# Tuning a nanobody against Wag31, side chain by side chain

The nanobody in this series covered a patch of the cell wall synthesis protein Wag31, from Pseudonocardiaceae, where a helix lies beside a stretch of loop. Alanines and phenylalanines give this surface a hydrophobic character, with charged residues close by.

Target sequence: MPVTAFEARTRQFDRAPIGARGYHEPAVDAFLERVAATLDGDDDLSVSDVHNVAFAKAPLSKRGYDPAAVDAFLRDVEGTLAGLSQSSGYYIAPALEHTHNRKPLWRRR

Starting nanobody: EVQLVESGGGLVQPGGSLRLSCAASGFTFSDFVSSWVRQAPGKGLEWIGEIGTNGLTFYNPSLKSLVTISRDNSKNTLYLQMNSLRAEDTATYYCTAEDGRSDGSDDGYDYWGQGTTVTVSS

Backbone model:
Amino acid sequence: MPVTAFEARTRQFDRAPIGARGYHEPAVDAFLERVAATLDGDDDLSVSDVHNVAFAKAPLSKRGYDPAAVDAFLRDVEGTLAGLSQSSGYYIAPALEHTHNRKPLWRRR
Amino acid sequence: EVQLVESGGGLVQPGGSLRLSCAASGFTFSDFVSSWVRQAPGKGLEWIGEIGTNGLTFYNPSLKSLVTISRDNSKNTLYLQMNSLRAEDTATYYCTAEDGRSDGSDDGYDYWGQGTTVTVSS
């Protein structure tokens, strides 16, 4: 399902669960503005940039955006950008597993 | 031991430019998500922007045209370039670094410098 520039600029996320630190809301919002600009042809984020982006956590007094919700949306963004690259004639291998770090914490061994 | 030391603050005329520096020791900036944050007198913290481990930058939209964040890995130093300064840019400016591997209620850890004060006054 393609993401539009308008959707990236207006997307709202649930807050992280109480007691958890979610992603810092201003950082997510600023990145999504770069996503929107890229979809408009005014910026040049790559699939790799979206795949590898990391955000600071919200301050302890704030909940921030739910990381699962943000990550799910960014997977949709990644797919949208990959689709644009394929229609311009480049082949990009699909992501096999999406993580925002190199190794999930639960799979360190 | 992790330390962040900001420098470059001071008194500057309206319309002027200033570059703030943040030297890190005890860690490598390129391994961390790093940010600039400011606090004007009597106001809350205002996020300026972020530079990721891969060098990707993104900024508070209200400040985007006035600021640039960069990192010099050879000097392990983070920079904030500010242009066209106005009285409302008077604040204490902090650099921060956060271990990107920390999650949720984990004991992940923000490192903060002590701040450098910028005063914009004629």

Both chains are numbered sequentially, without an antibody scheme. The target's helix presented A27, A30, F31 and R34, its loop V53 through K57, and the segment between them L45 and D49. All structures and binding changes came from a prediction model, and none was measured in the lab. Each mutant was made from the best nanobody so far, called the template.

## 1. L56R, Y59D and G104L

In the nanobody's CDR2, L56 rested against target residues F31, L45 and D49, while Y59 only grazed A30. G104, in CDR3, brushed the target's A20, R21 and K57.

Predicted affinity decreased sharply, and the model could not place the mutant reliably. Putting a charge against hydrophobic F31 and L45 may have hurt, but the three edits cannot be separated.

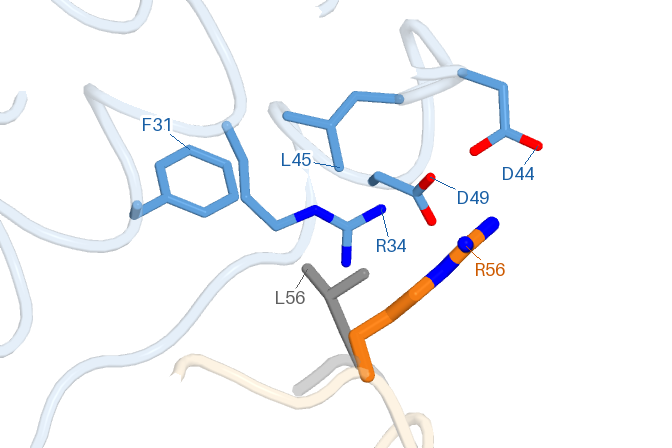
L56R laid onto the template's pose, with the old side chain gray, the new one orange, and target residues including F31, L45 and D49 blue. Each close-up shows one of several predicted models, with close polar atoms joined by dashes; only those that persist from model to model count as bonds in the text.

## 2. F58L

F58, in CDR2, reached both the target's helix (A27, A30, F31) and its loop (V53, F55).

The mutant was a far better predicted binder and became the template. In a shifted pose, leucine kept all those contacts except V53. The nanobody's V33 gained target F55, while its L56 let go of L45 and D49. A smaller hydrophobic side chain probably let the surfaces settle together more comfortably.

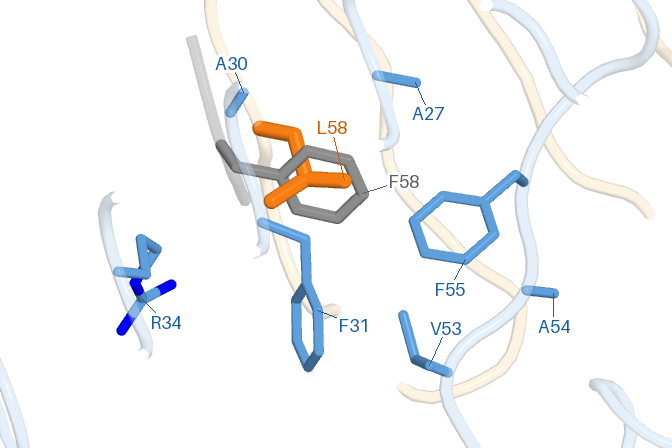
F58L among target residues A27, A30, F31, V53 and F55.

## 3. L58Y

Tyrosine replaced the leucine lying against the target's A27, A30, F31 and F55.

The result was a large predicted loss, with no dependable pose. The site likely offered too little room for the ring and no good partner for its hydroxyl.

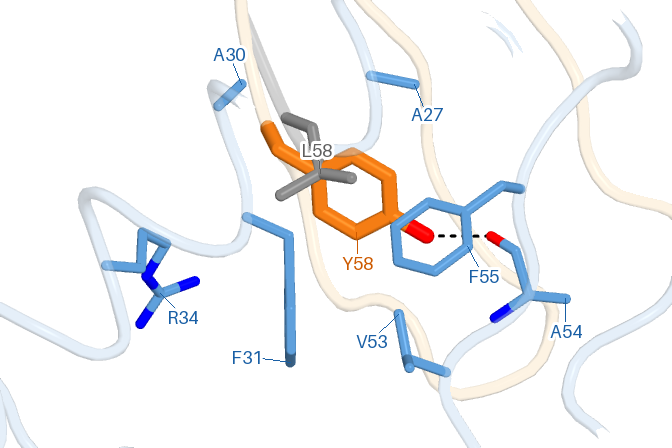
L58Y with target residues A27, A30, F31 and F55.

## 4. Y59Q

The nanobody's Y59 made only glancing contact with target A30.

With glutamine there, predicted affinity was much lower. Q59 still skimmed A30, and nanobody L56 regained target L45, so the contacts do not explain the loss.

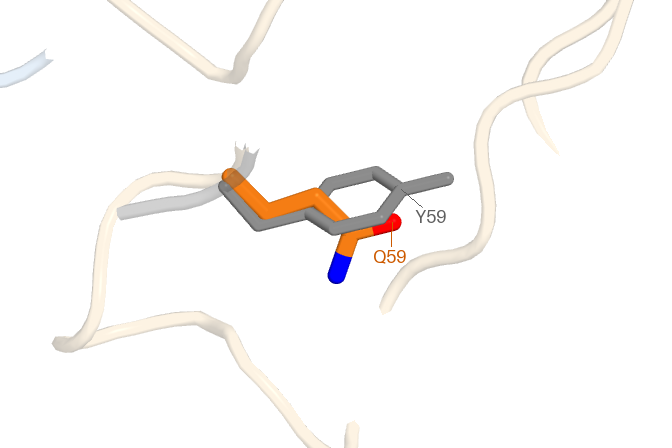
Y59Q, with no target residue near enough to be drawn.

## 5. E50I

E50, in CDR2, lightly touched the target's A27, A54, F55 and A56.

This mutant was far inferior by the score, and its placement was uncertain. Such faint contacts explain little, though a branched hydrophobic residue may have disturbed the nanobody's own binding surface.

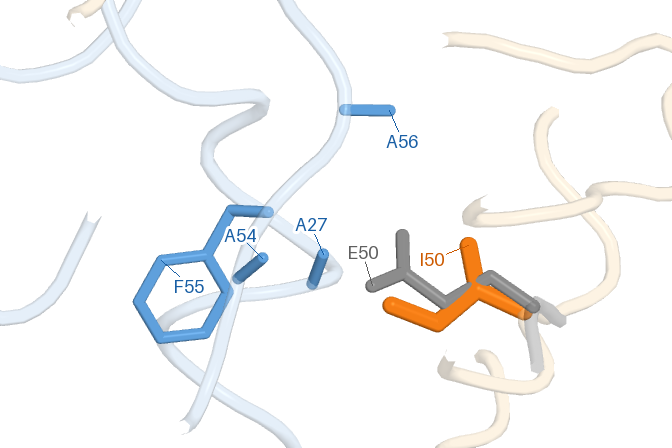
E50I near target residues A27, A54, F55 and A56.

## 6. L56F

In the template, L56 leaned on target F31.

Phenylalanine made a much poorer predicted binder. The ring touched F31, R34 and L45, but the pose moved. Nanobody T57 lost its backbone hydrogen bond to target R34, while E50 gained one to the backbone of target A56. The extra bulk may have pushed CDR2 out of position.

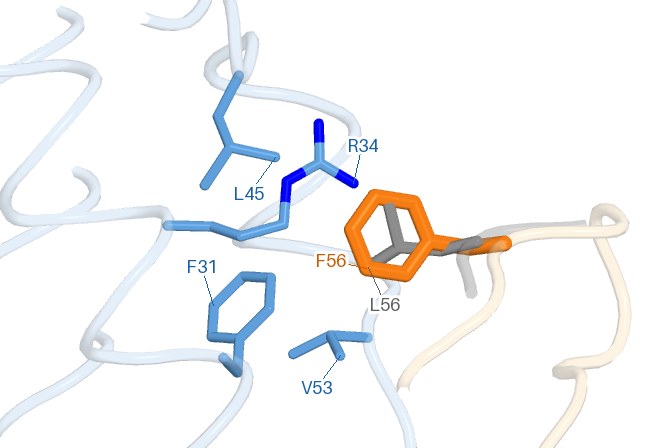
L56F beside target residues F31, R34, L45 and V53.

## 7. E50L, L56I and D103S

E50 had skimmed the target's A27 and A54 through A56, and L56 had sat on F31. D103, in CDR3, had no consistent partner.

Together the edits brought a large predicted loss. I56 reached the target's F31, L45 and D49, but L50 merely brushed A27, and in the altered pose nanobody V33 lost F55 and A56. A looser hold on the target's loop is a plausible cause, though no single edit can be blamed.

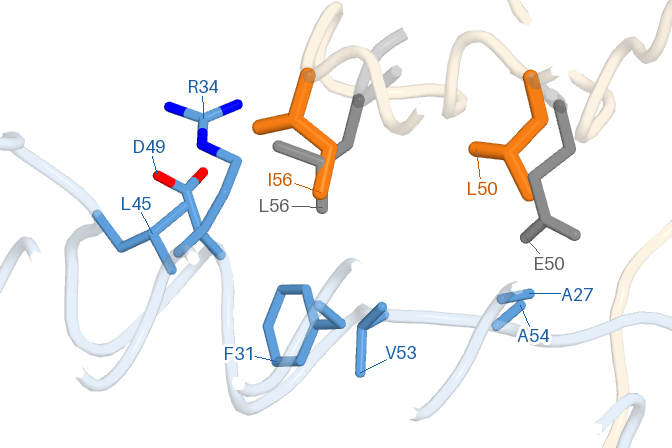
L56I and E50L with target residues A27, F31, L45, D49 and A54.

## 8. R101K

R101, in CDR3, made no lasting contact with the target.

Predicted affinity was essentially unchanged, and the template stayed. Lysine found no steady partner either, consistent with a mild swap that preserved charge outside the main interface.

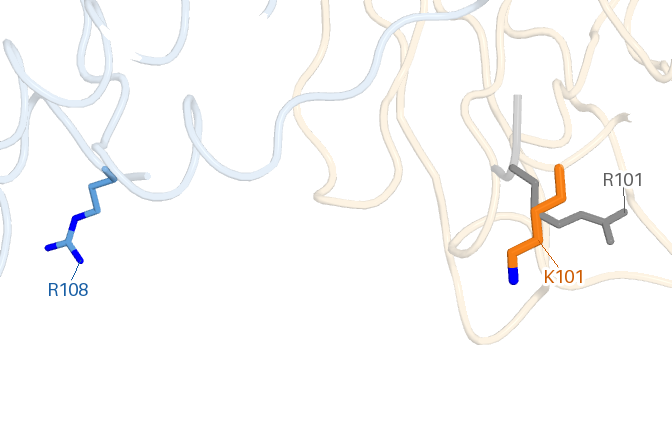
R101K and target residue R108.

## 9. L58N

Asparagine took the place of the leucine nestled among the target's A27, A30, F31 and F55.

Predicted affinity decreased steeply, and no reliable pose emerged. Asparagine is close to leucine in size, so the likely problem was burying a polar amide among hydrophobic neighbors.

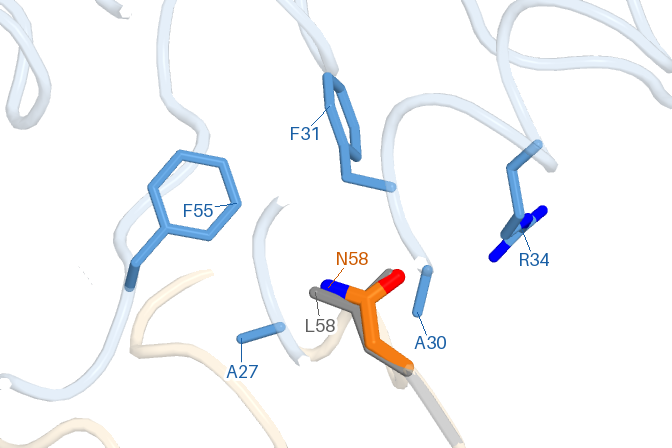
L58N laid onto the template's pose, with target residues A27, A30, F31 and F55.

## 10. L56Y, E98L and G108R

L56 touched target F31. In CDR3, E98 lay against the target's A56 and K57 and hydrogen-bonded to the K57 backbone, while G108 grazed that lysine.

The combination was a far poorer predicted binder that the model could not dock with confidence. Crowding at position 56, loss of the hydrogen bond or a positive charge near K57 could each have contributed.

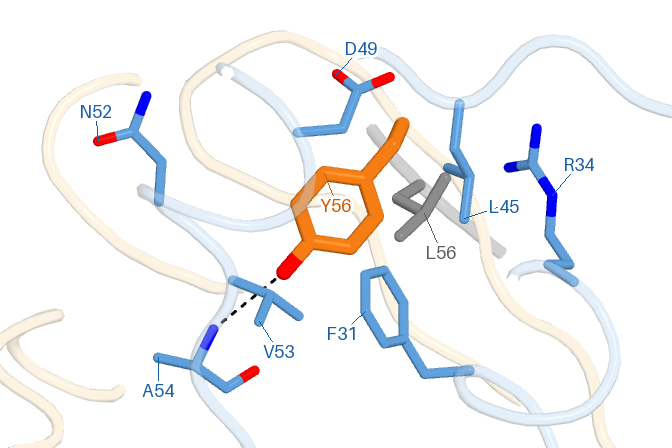
L56Y among target residues F31, R34, L45 and D49.

## 11. L58P

This edit put proline where leucine had met the target's A27, A30, F31 and F55.

Predicted affinity was far lower, and the pose was unresolved. Proline has a shorter reach and lacks a backbone NH, so it may have both underfilled the site and distorted CDR2.

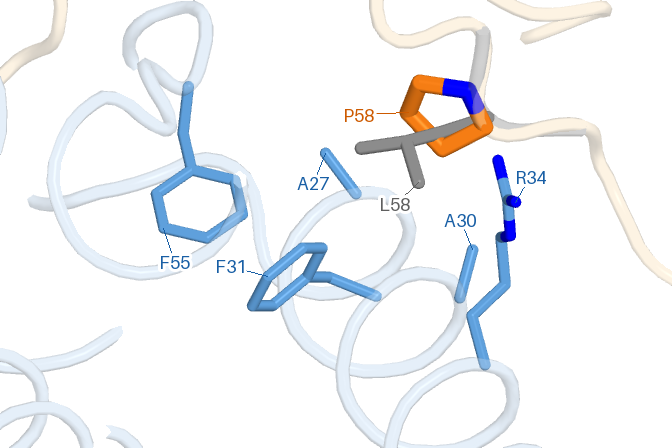
L58P overlaid on the template's pose, with target residues A27, A30, F31 and F55.

## 12. T53I, T57Q and L58Y

All three edits fell in CDR2. T53 had no regular target contact, the T57 backbone hydrogen-bonded to R34, and L58 contacted A27, A30, F31 and F55.

By the score, the mutant was greatly inferior, and it had no trustworthy pose. L58Y had caused a large predicted loss alone and could account for this one, leaving the other edits' effects unknown.

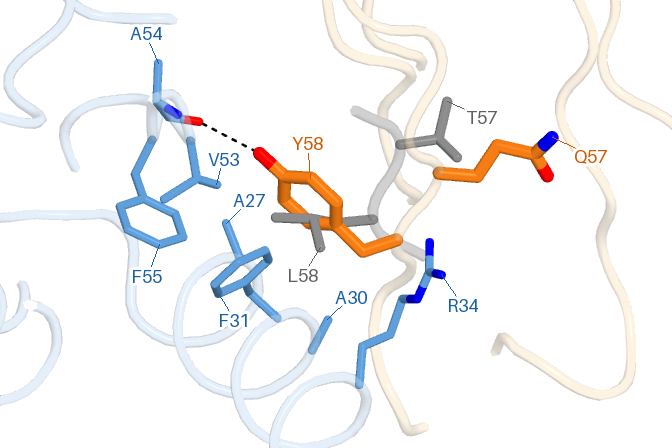
L58Y and T57Q with target residues A30, F31, R34 and F55.

## 13. L58W

Tryptophan replaced the leucine that bridged the target's A27, A30 and F31 to F55.

A large predicted loss followed, with no settled placement. Like tyrosine, the double ring was probably too big for the space.

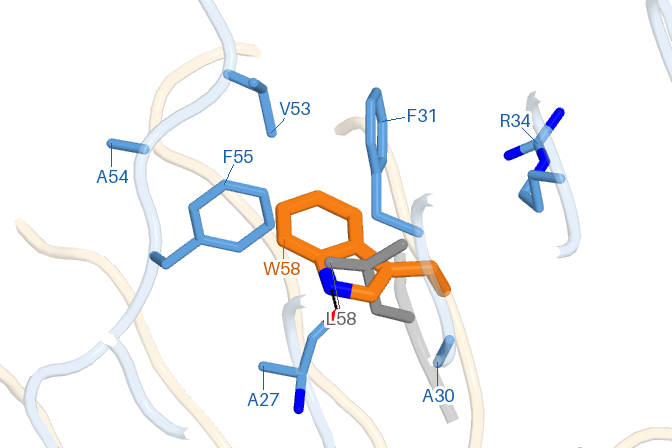
L58W beside target residues A27, A30, F31 and F55.

## 14. S105W

S105, in CDR3, had no stable partner on the target.

Predicted affinity stayed about level, and the edit was not kept. The pose shifted, but tryptophan formed no persistent contact, which may be why its bulk mattered so little.

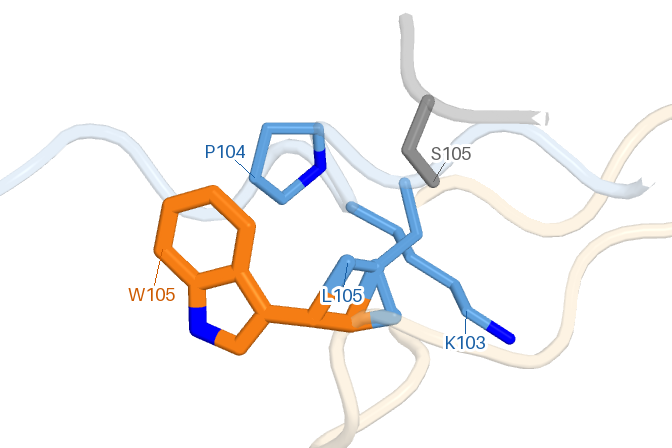
S105W with the template laid onto the new pose, near target residues K103, P104 and L105.

## 15. E98D

E98 rested on the target's A56 and K57, with a hydrogen bond to the K57 backbone.

Predicted affinity increased, and E98D joined F58L in the template. Aspartate still touched both residues but traded the hydrogen bond for a salt bridge with K57. Nanobody D99 also paired with that lysine, and L56 regained target L45. The shorter acid seems to have aligned CDR3's negative charges better with K57.

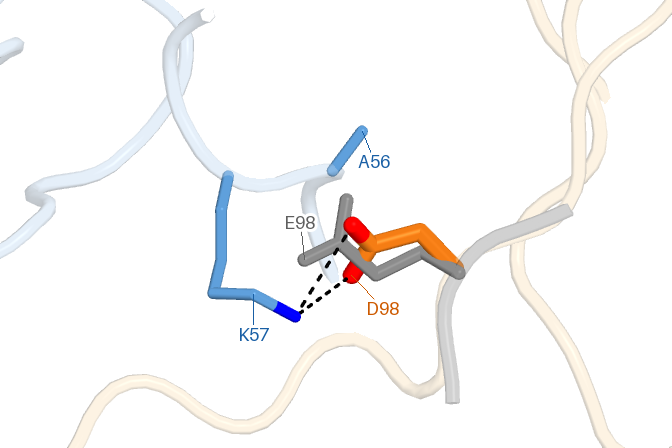
E98D next to target residues A56 and K57.

## 16. L56E

L56 now lay against the target's F31 and L45.

With glutamate, predicted affinity decreased greatly and the model found no convincing pose. A carboxylate probably suited those hydrophobic partners poorly, and target D49 may have repelled it.

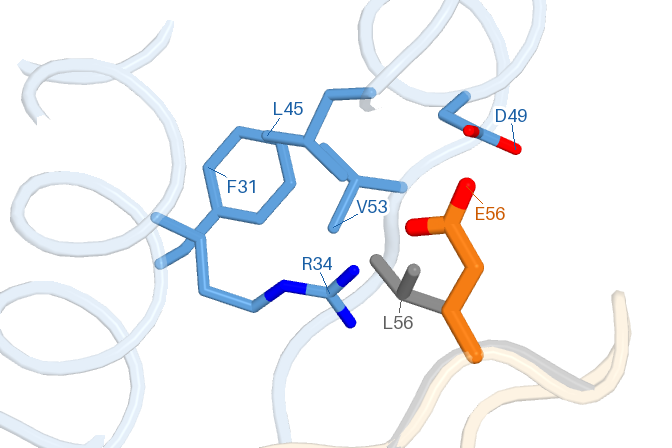
L56E placed on the template's pose, with target residues F31, R34, L45 and D49.

## 17. V33I, L58I and D98F

V33, in CDR1, touched the target's A54, F55 and A56, and L58 touched A27, A30, F31 and F55. D98 sat against A56 and formed its salt bridge with K57.

The trio gave a predicted gain and was kept. In a shifted pose, I33 contacted A54, I58 held A30 and F31, and F98 spread across A54, F55 and A56. Nanobody D103 replaced D99 in pairing with K57, and L56 exchanged target L45 for D49. The ring may have taken over covering the loop while another acid satisfied the lysine, but none of these edits was tested alone.

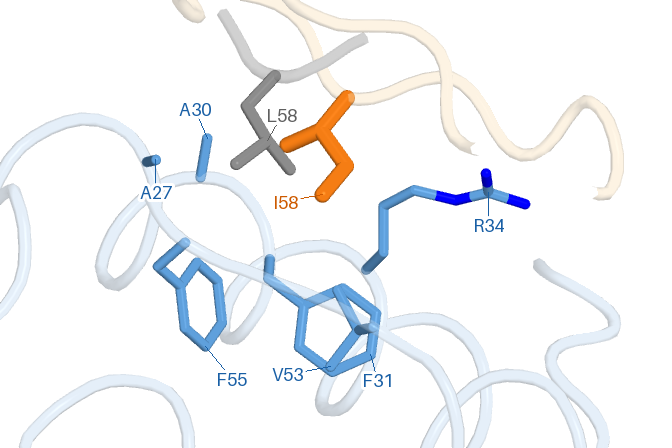
L58I among target residues A27, A30, F31 and F55.

## What this target wants from a binder

Mutant 17 was the best design overall and a far better predicted binder than the start, from which it differed by V33I, F58I and E98F. Its interface was modelled with confidence.

Final nanobody: EVQLVESGGGLVQPGGSLRLSCAASGFTFSDFISSWVRQAPGKGLEWIGEIGTNGLTIYNPSLKSLVTISRDNSKNTLYLQMNSLRAEDTATYYCTAFDGRSDGSDDGYDYWGQGTTVTVSS

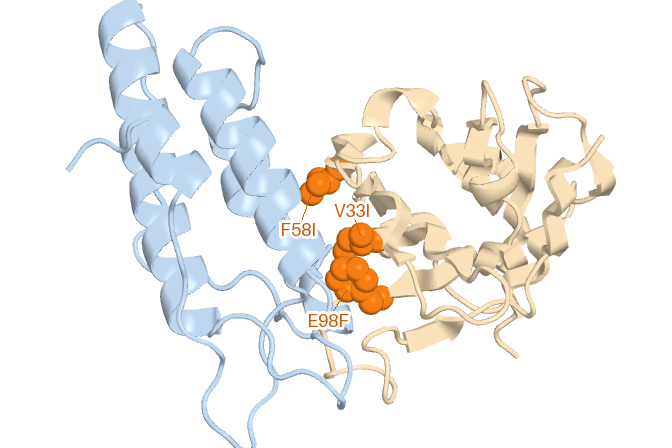
The final complex, with the target pale blue, the nanobody pale orange and the side chains that differ from the start as orange spheres.

On the target's helix, the predictions favor medium-sized aliphatic side chains from CDR2: leucine at 56 against F31, and leucine at 58 (or isoleucine, in the final combination) against A30 and F31. Around them in the final model, framework W47 covered the target's H24, P26, A27 and A30, the T57 backbone hydrogen-bonded to target R34, and N54 bonded to target D49.

On the loop, they favor hydrophobic cover for A54 through A56 and an acid beside K57. The final nanobody supplied the cover with I33, F98 and Y109, and the acid with D103. Its S105 and D106 added backbone hydrogen bonds to the target's R21 and L60, respectively.

The predictions argue against aromatic rings at nanobody positions 56 and 58, glutamate at 56, and asparagine or proline at 58. They also favor keeping E50 and Y59, where single edits brought large predicted losses even though both residues lay only lightly against the target.